The starting design was a 92-residue, four-helix minibinder directed at a DUF1499 domain-containing protein from unclassified Bacteroidota. Every structure and binding verdict here came from computation rather than experiment.

Target sequence: MKHFTKHETVNNDSCTSLYSGVSKDELDKEVDKLFKYRGYKLKEGTPGNATYEKGSKTMRILFGAFAKHFVFKIKSYSNEPDTVKVTVVKGTSGIAGGLVGMKQVKNELTRISNVLETI

Starting binder: DEAERLVRIAEKMVESNDPNVLKLFKEGDKVMQEAAEEGLDEEVDFASDVAYSYLEKAEGSDEEAAIAIIKGAAELVKKLVEYLAKKIKKKQ

Computed backbone of the complex, before any changes:
């Protein structure tokens, strides 16, 4: 059963997604699975209040535009029963990769916002 | 740390008396940035995705395999850069 209802905000820095008919704990596990499937590792925190990282700063320094580096901070909130709000915020601007790096982060946030619709 | 392992691999490649593999990535990065400035976003995305798939595989491999994969990625980068350079000239 699909739980995604809408995006409350989507901009260059963040995406907020609203879900219904699912507990916070259950949604947090699904979001964690989604990020890990996309090649992210949990850098800090726990599902529902976490920082995820794909690639590394060191790889970016060594290989430039050819080594992607993404950091996203995720926090979920449940102010009403079986309603969950998930906010994804950029943890890096991508400026270490120049113009290419900044565009890569922007495009990845858009892709993340789209795949979050599938929960 | 996998990133520290790849740094050691890069240092070992510099110490061998052979190819400036890291220089190919550095020179390729300059062309990637120029292509992005010219608005060749799809071409840049393609090039970065192809190269990154090699680097990601190297990150998950033992040291000898990682060196070989990175060298192969550098040769691929050379071809990708030639492709992008032609696209940039057509835009100018």
């Amino acid at each position: 059963m699909k739980h995604f209802t809408k995006h409350e905000t989507v901009n260059n820095d963040s995406c907020t997604s609203l879900y219904s008919g699912v507990s916070k704990d259950e949604l947090d596990k699904e979001v964690d699975k989604l990020f890990k499937y996309r090649g992210y590792k949990l850098k800090e925190g726990t599902p529902g209040n976490a920082t995820y990282e794909k690639g590394s700063k060191t790889m970016r320094i060594l290989f430039g535009a050819f080594a992607k580096h993404f950091v996203f901070k995720i926090k979920s909130y449940s102010n009403e029963p079986d309603t969950v709000k998930v906010t994804v915020v950029k943890g890096t601007s991508g400026i270490a990769g120049g113009l290419v790096g900044m565009k890569q982060v922007k495009n990845e946030l858009t892709r993340i916002s789209n795949v979050l619709e599938t929960i | 740390d996998e990133a520290e392992r790849l740094v050691r691999i890069a240092e070992k490649m510099v110490e061998s008396n052979d190819p400036n593999v890291l220089k190919l990535f550095k020179e390729g990065d300059k062309v990637m940035q120029e292509a992005a400035e010219e608005g060749l976003d799809e071409e840049v995305d393609f090039a970065s995705d192809v190269a990154y798939s090699y680097l990601e595989k190297a990150e998950g491999s033992d040291e000898e395999a990682a060196i070989a994969i990175i060298k192969g990625a550098a040769e691929l980068v050379k071809k990708l850069v030639e492709y992008l350079a032609k696209k940039i000239k057509k835009k100018q």

The binder's first helix lay against target residues T58, M59 and L62. Its second and third helices, helped by the fourth, enclosed the target's F63 and F66 and reached a second patch around L99, V100 and K103. Binder residues D41 and D49 formed salt bridges with the target's K103 and K68. This design was the first lead, and every edit below refers to the binder.

## Mutant 1

In L22A+F25Y+A36L, the original L22 had grazed target F63, F25 had packed against F63 and F66, and A36 had met L99 and hydrogen-bonded through its backbone to K103. This form was predicted to perform far worse than the current lead. No reliable pose emerged. A buried hydroxyl at 25 or crowding at 36 could have been responsible, but the edits were not separated.

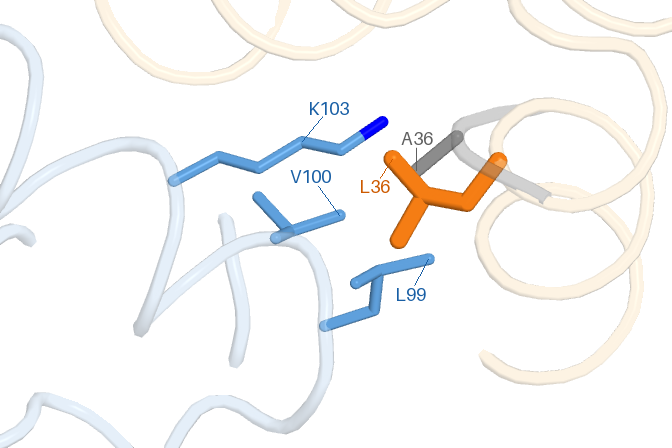
A36L, overlaid on the earlier pose, is shown near L99, V100 and K103, with the old side chain gray, the new one orange and target residues blue. These views use one predicted model apiece and draw its polar contacts as dashes; the description keeps to bonds found in a majority of the models.

## Mutant 2

G28K+M32I+E37I replaced a glycine that brushed target F66, a methionine against A65 and F66, and a glutamate against L99. The combination amounted to a severe downgrade in modelled binding. The complex could not be placed with confidence, perhaps because a lysine had no room beside the F66 ring.

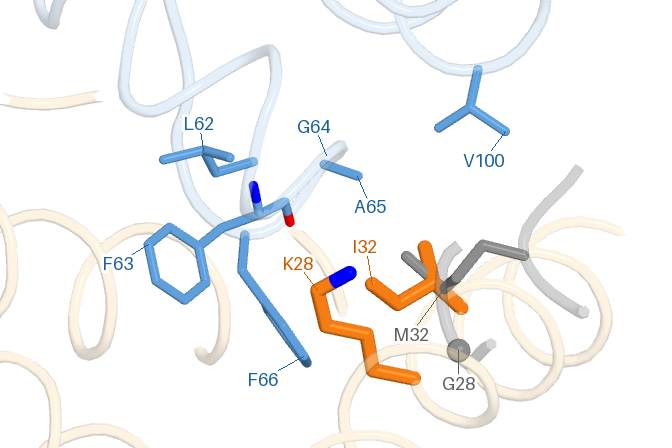
M32I and G28K are shown with target residues L62 to F66 and V100.

## Mutant 3

S48M+D49S altered a serine lightly touching target A65, F66, K68 and Q104, and the aspartate paired with K68. Introducing these edits sharply lowered predicted affinity. Again no dependable pose was found. Serine could not preserve the salt bridge, and methionine may have overfilled a narrow space.

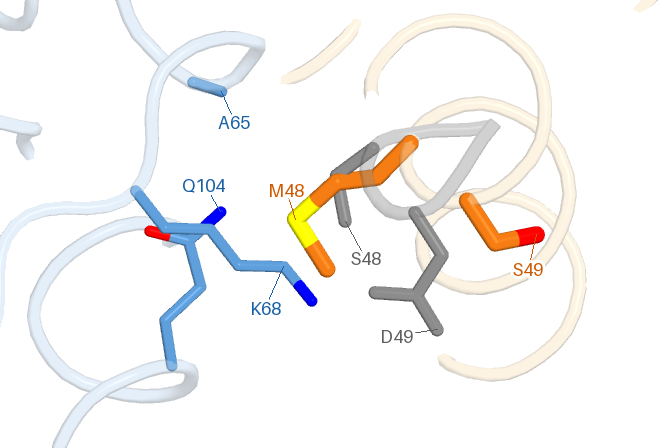
S48M and D49S are shown with target A65, K68 and Q104.

## Mutant 4

Before M32L+Y52W, M32 had rested on target A65 and F66, and Y52 on A67 and K68. Against the target, this form was computed to be on a par with the current lead. Both replacements kept the same partners, so the larger ring apparently found nothing more to grip. Binder A3 and E37 lost their packing, and the edits were not retained.

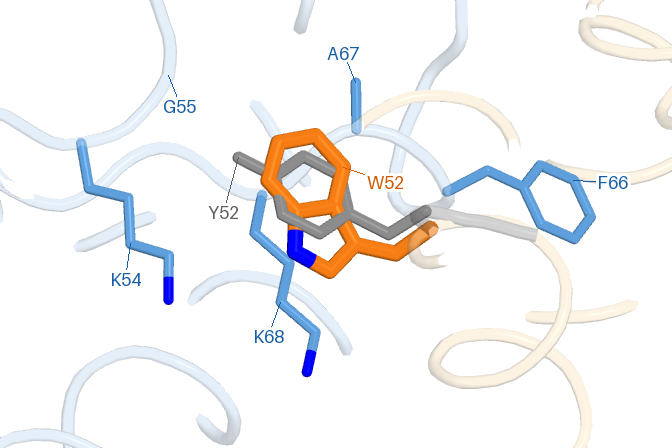
Y52W is shown with target K54, G55, F66, A67 and K68.

## Mutant 5

A3D+Y52N+E59A changed the alanine against target T58, the tyrosine against A67 and K68, and a glutamate that skimmed M59. The set was an upgrade to predicted binding and became the current lead.

D3 hydrogen-bonded to T58, while A59 remained peripheral. N52 packed on K68, hydrogen-bonded to its backbone, and made a backbone-to-backbone bond with F66. A small polar residue probably let the helix approach this target loop, whose main chain offered hydrogen-bonding partners, although no edit could be credited alone.

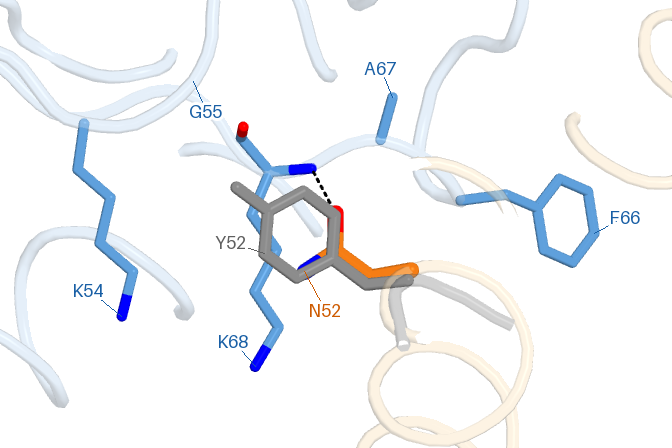
Y52N is shown with target K54, G55, F66, A67 and K68.

## Mutant 6

L6I+N52Y+L55G affected L6, now against target T58 and M59, the hydrogen-bonding N52, and L55, which covered M59, F63, F66 and A67. These edits greatly reduced the expected affinity.

I6 added L62, and a few contacts appeared elsewhere. However, Y52 packed on K54 and K68 without the backbone bonds, and G55 kept only a faint touch on M59. Losing both polar anchoring and hydrophobic cover likely outweighed the gains.

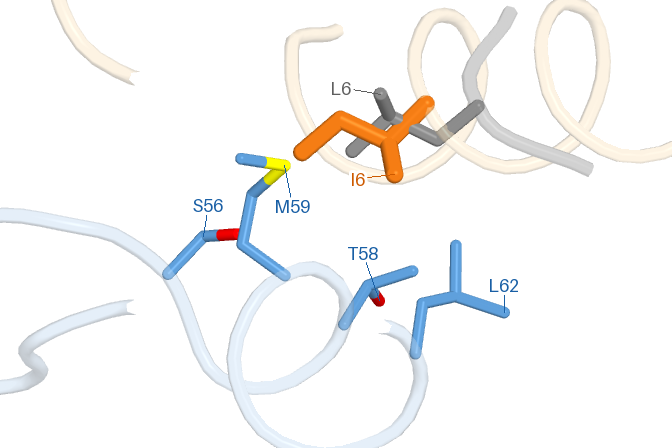
L6I is shown with target S56, T58, M59 and L62.

## Mutant 7

L6F+A68P replaced the leucine on target T58 and M59 and an alanine with no stable target contact. The modelled performance matched that of the current lead, which stayed in place. F6 traded T58 for F63, P68 remained off the interface, and binder D3 gained a hydrogen bond to S56. The extra bulk seemed to rearrange this edge without strengthening it.

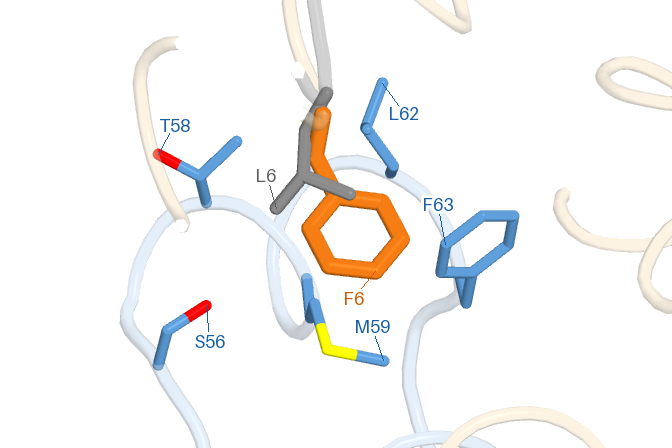
L6F is shown with target S56, T58, M59, L62 and F63.

## Mutant 8

M32L+S48T revisited the methionine on target A65 and F66 and the serine near A65, F66, K68 and Q104. The pair counted as an upgrade in computed binding, and this mutant became the current lead.

L32 kept the methionine's partners, T48 added a light touch on V100, and binder K26 hydrogen-bonded to the backbone of target I61. Threonine's extra methyl may have snugged the fit. M32L had brought no net gain alongside Y52W, but that different background left the credit uncertain.

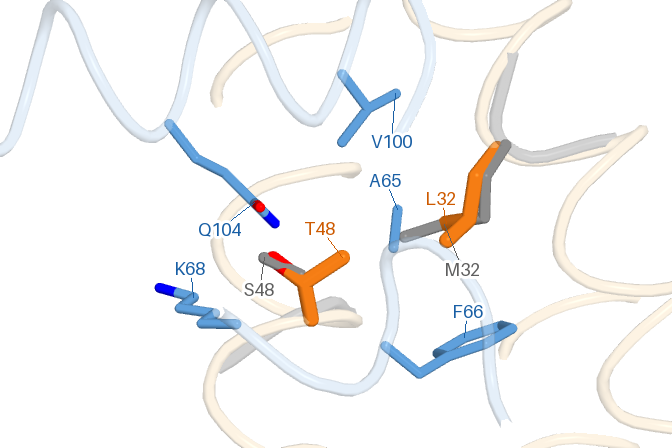
M32L and S48T are shown with target A65, F66, K68, V100 and Q104.

## Mutant 9

L6F+P19A changed the leucine against target T58 and M59 and a proline away from the interface. Introducing them kept predicted affinity about level. F6 extended to L62 and F63, and binder E2 and D3 gained contacts, while L55 lost M59. A longer contact list did not earn this mutant the lead.

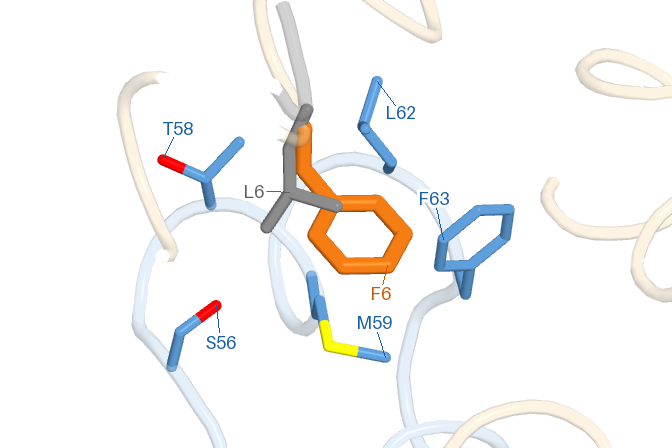
L6F is shown beside target S56, T58, M59, L62 and F63.

## Mutant 10

G28I+T48E+E56Q replaced three residues with only light contacts: G28 near target F66, T48 between the F66 loop and the V100 helix, and E56 near K54. This form was predicted to fare far worse than the current lead. It yielded no trustworthy pose. As in mutants 2 and 3, a small residue at 28 or 48 had been much enlarged, suggesting that light contact there concealed a tight space.

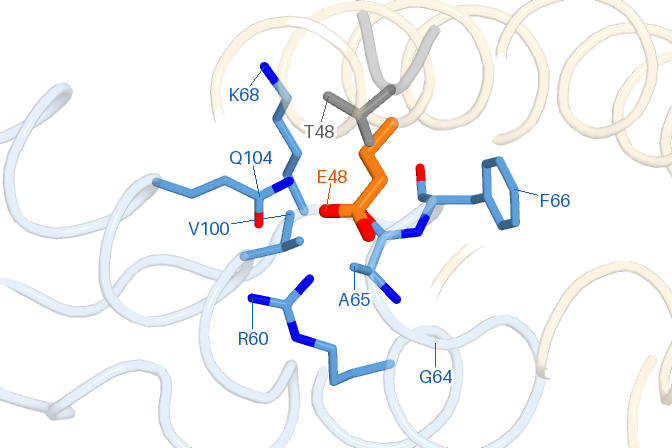
T48E, overlaid on the earlier pose, is shown with target R60, G64, A65, F66, K68, V100 and Q104.

## Mutant 11

D3L+L55V exchanged the aspartate bonded to target T58 and the leucine spanning M59, F63, F66 and A67. The result was a downgrade to modelled binding. L3 packed on T58 but could not hydrogen-bond through its side chain, and the shorter V55 no longer reached F66. Together with mutant 6, this suggested that leucine's length mattered at 55.

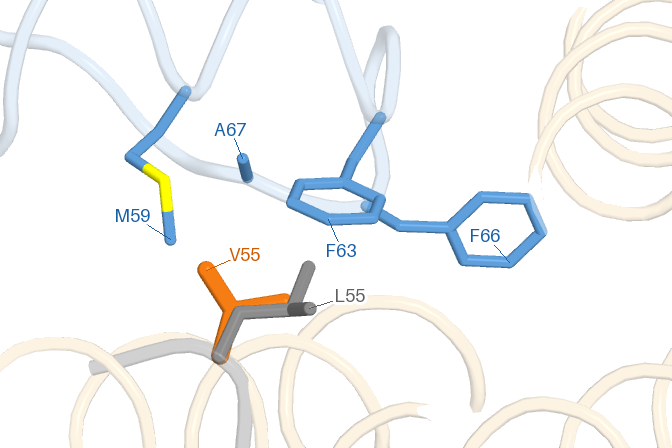
L55V is shown with target M59, F63, F66 and A67.

## Mutant 12

In K26A+D45L+V81I, K26 had bonded to the backbone of target I61, D45 had brushed N107, and V81 had brushed F66. The edits left computed affinity roughly unchanged and were not kept. L45 packed on Q104 and N107, and binder T48 gained a hydrogen bond to Q104. A26 and I81 made no lasting contact, and binder A36 lost its bond to K103, so gains and losses may have cancelled.

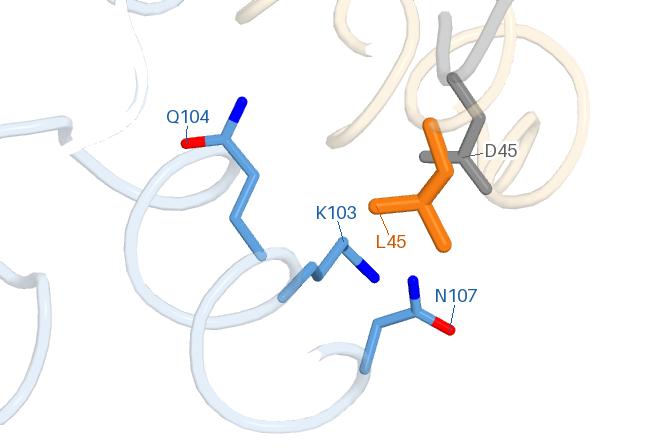
D45L is shown with target K103, Q104 and N107.

## Mutant 13

P19A+L22F altered the noncontacting proline and the leucine that now packed on target F63. This form was expected to bind about as well as the current lead, and did not replace it. F22 still met F63, apparently offering no advantage over leucine, while binder K26 lost its bond to I61.

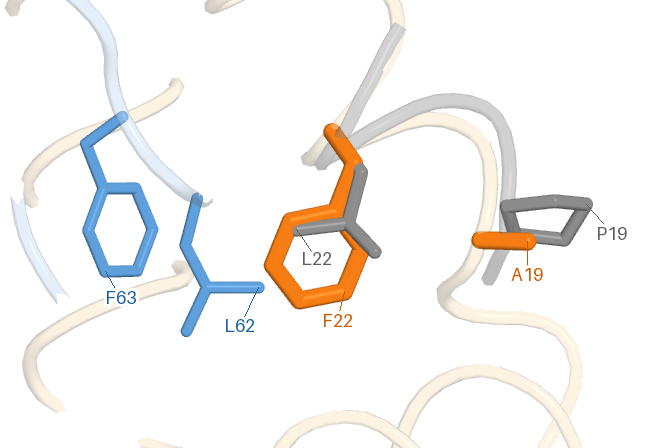
L22F and P19A are shown with target L62 and F63.

## Mutant 14

L22F+E75P changed the same leucine on target F63, along with a fourth-helix glutamate that made no steady contact. The pair was neutral for predicted binding and was set aside. F22 again packed on F63, and P75 stayed clear of the target. The K26 bond disappeared once more, suggesting that it was dispensable.

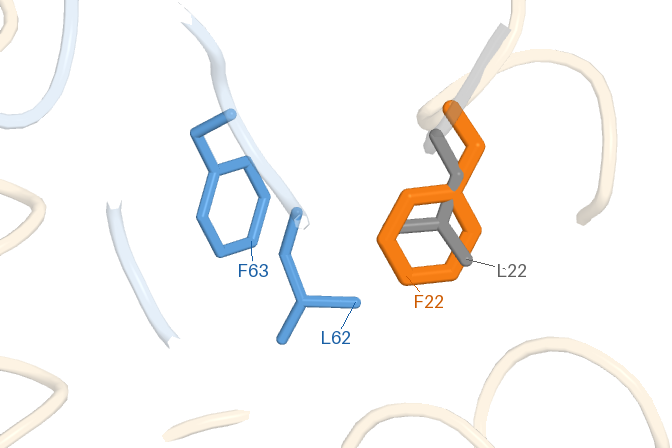
L22F is shown with target L62 and F63.

## Mutant 15

L6F+L22F+E75P replaced the leucines on target T58 and M59 and on F63, plus the noncontacting E75. Introducing all three preserved modelled affinity, leaving the lead unchanged. F6 touched only M59, F22 reached L62 and F63, and binder N52 lost its backbone bond to F66. Even together, the two rings seemed merely tolerated.

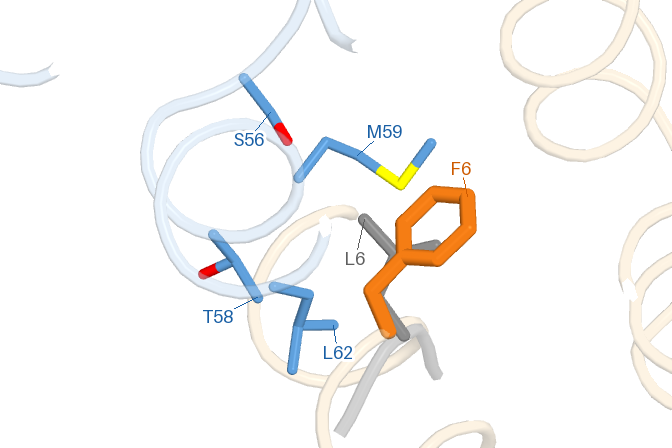
L6F is shown with target S56, T58, M59 and L62.

## Mutant 16

D29Q+Q33K changed two polar anchors. D29 had bonded to the backbone of target A65, while Q33 had bonded to the backbones of G97, L99 and V100 and packed on G98 and V100. This form was predicted to perform worse than the current lead.

Q29 kept the A65 bond and added packing on G64 and F66, but K33 only grazed V100. Binder K26 and L32 also lost contacts. The likeliest cause was the missing glutamine amide, which can both donate and accept hydrogen bonds, whereas lysine's amine only donates.

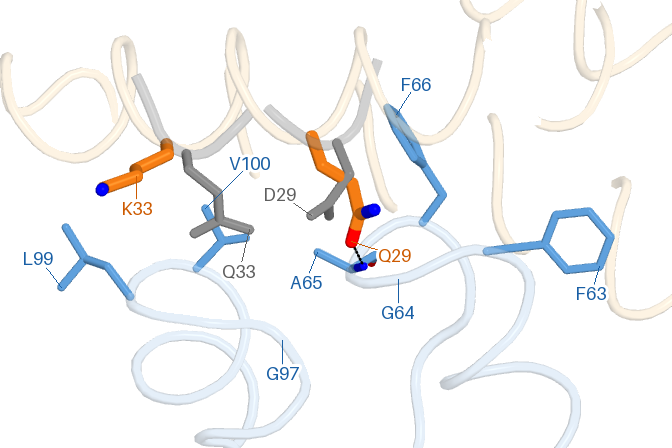
D29Q and Q33K are shown with target F63 to F66, G97, L99 and V100.

## The resulting design

The best design was mutant 8, carrying A3D+M32L+S48T+Y52N+E59A. It was predicted to bind better than the start, with a confidently modelled interface.

Final binder: DEDERLVRIAEKMVESNDPNVLKLFKEGDKVLQEAAEEGLDEEVDFATDVANSYLEKAAGSDEEAAIAIIKGAAELVKKLVEYLAKKIKKKQ

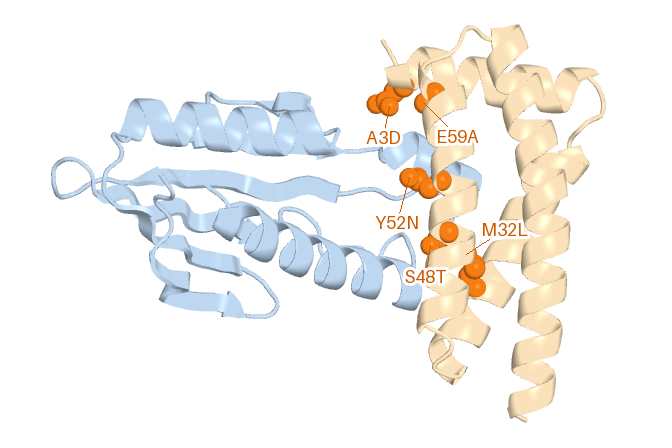
The final complex is shown with the target pale blue, the binder pale orange and the side chains that differ from the start as orange spheres.

The predictions favored a hydrophobic pocket for target F63 and F66, built from binder L22, F25, L32, A51, L55, I70 and V77. Around it, they favored polar side chains matched to the target's backbone: D29 at A65, Q33 at G97 to V100, and N52 at K68. D3 supplied a hydrogen bond to T58, while acidic D41 and D49 paired with K103 and K68. Leucine or phenylalanine served equally well at 6 and 22.

Because edits came in groups, each warning remained an inference. The predictions argued against bulky residues at 28 and 48, and possibly 36, against shortening L55, and against giving up Q33 or D49. They favored close fit and backbone hydrogen bonds over added hydrophobic bulk.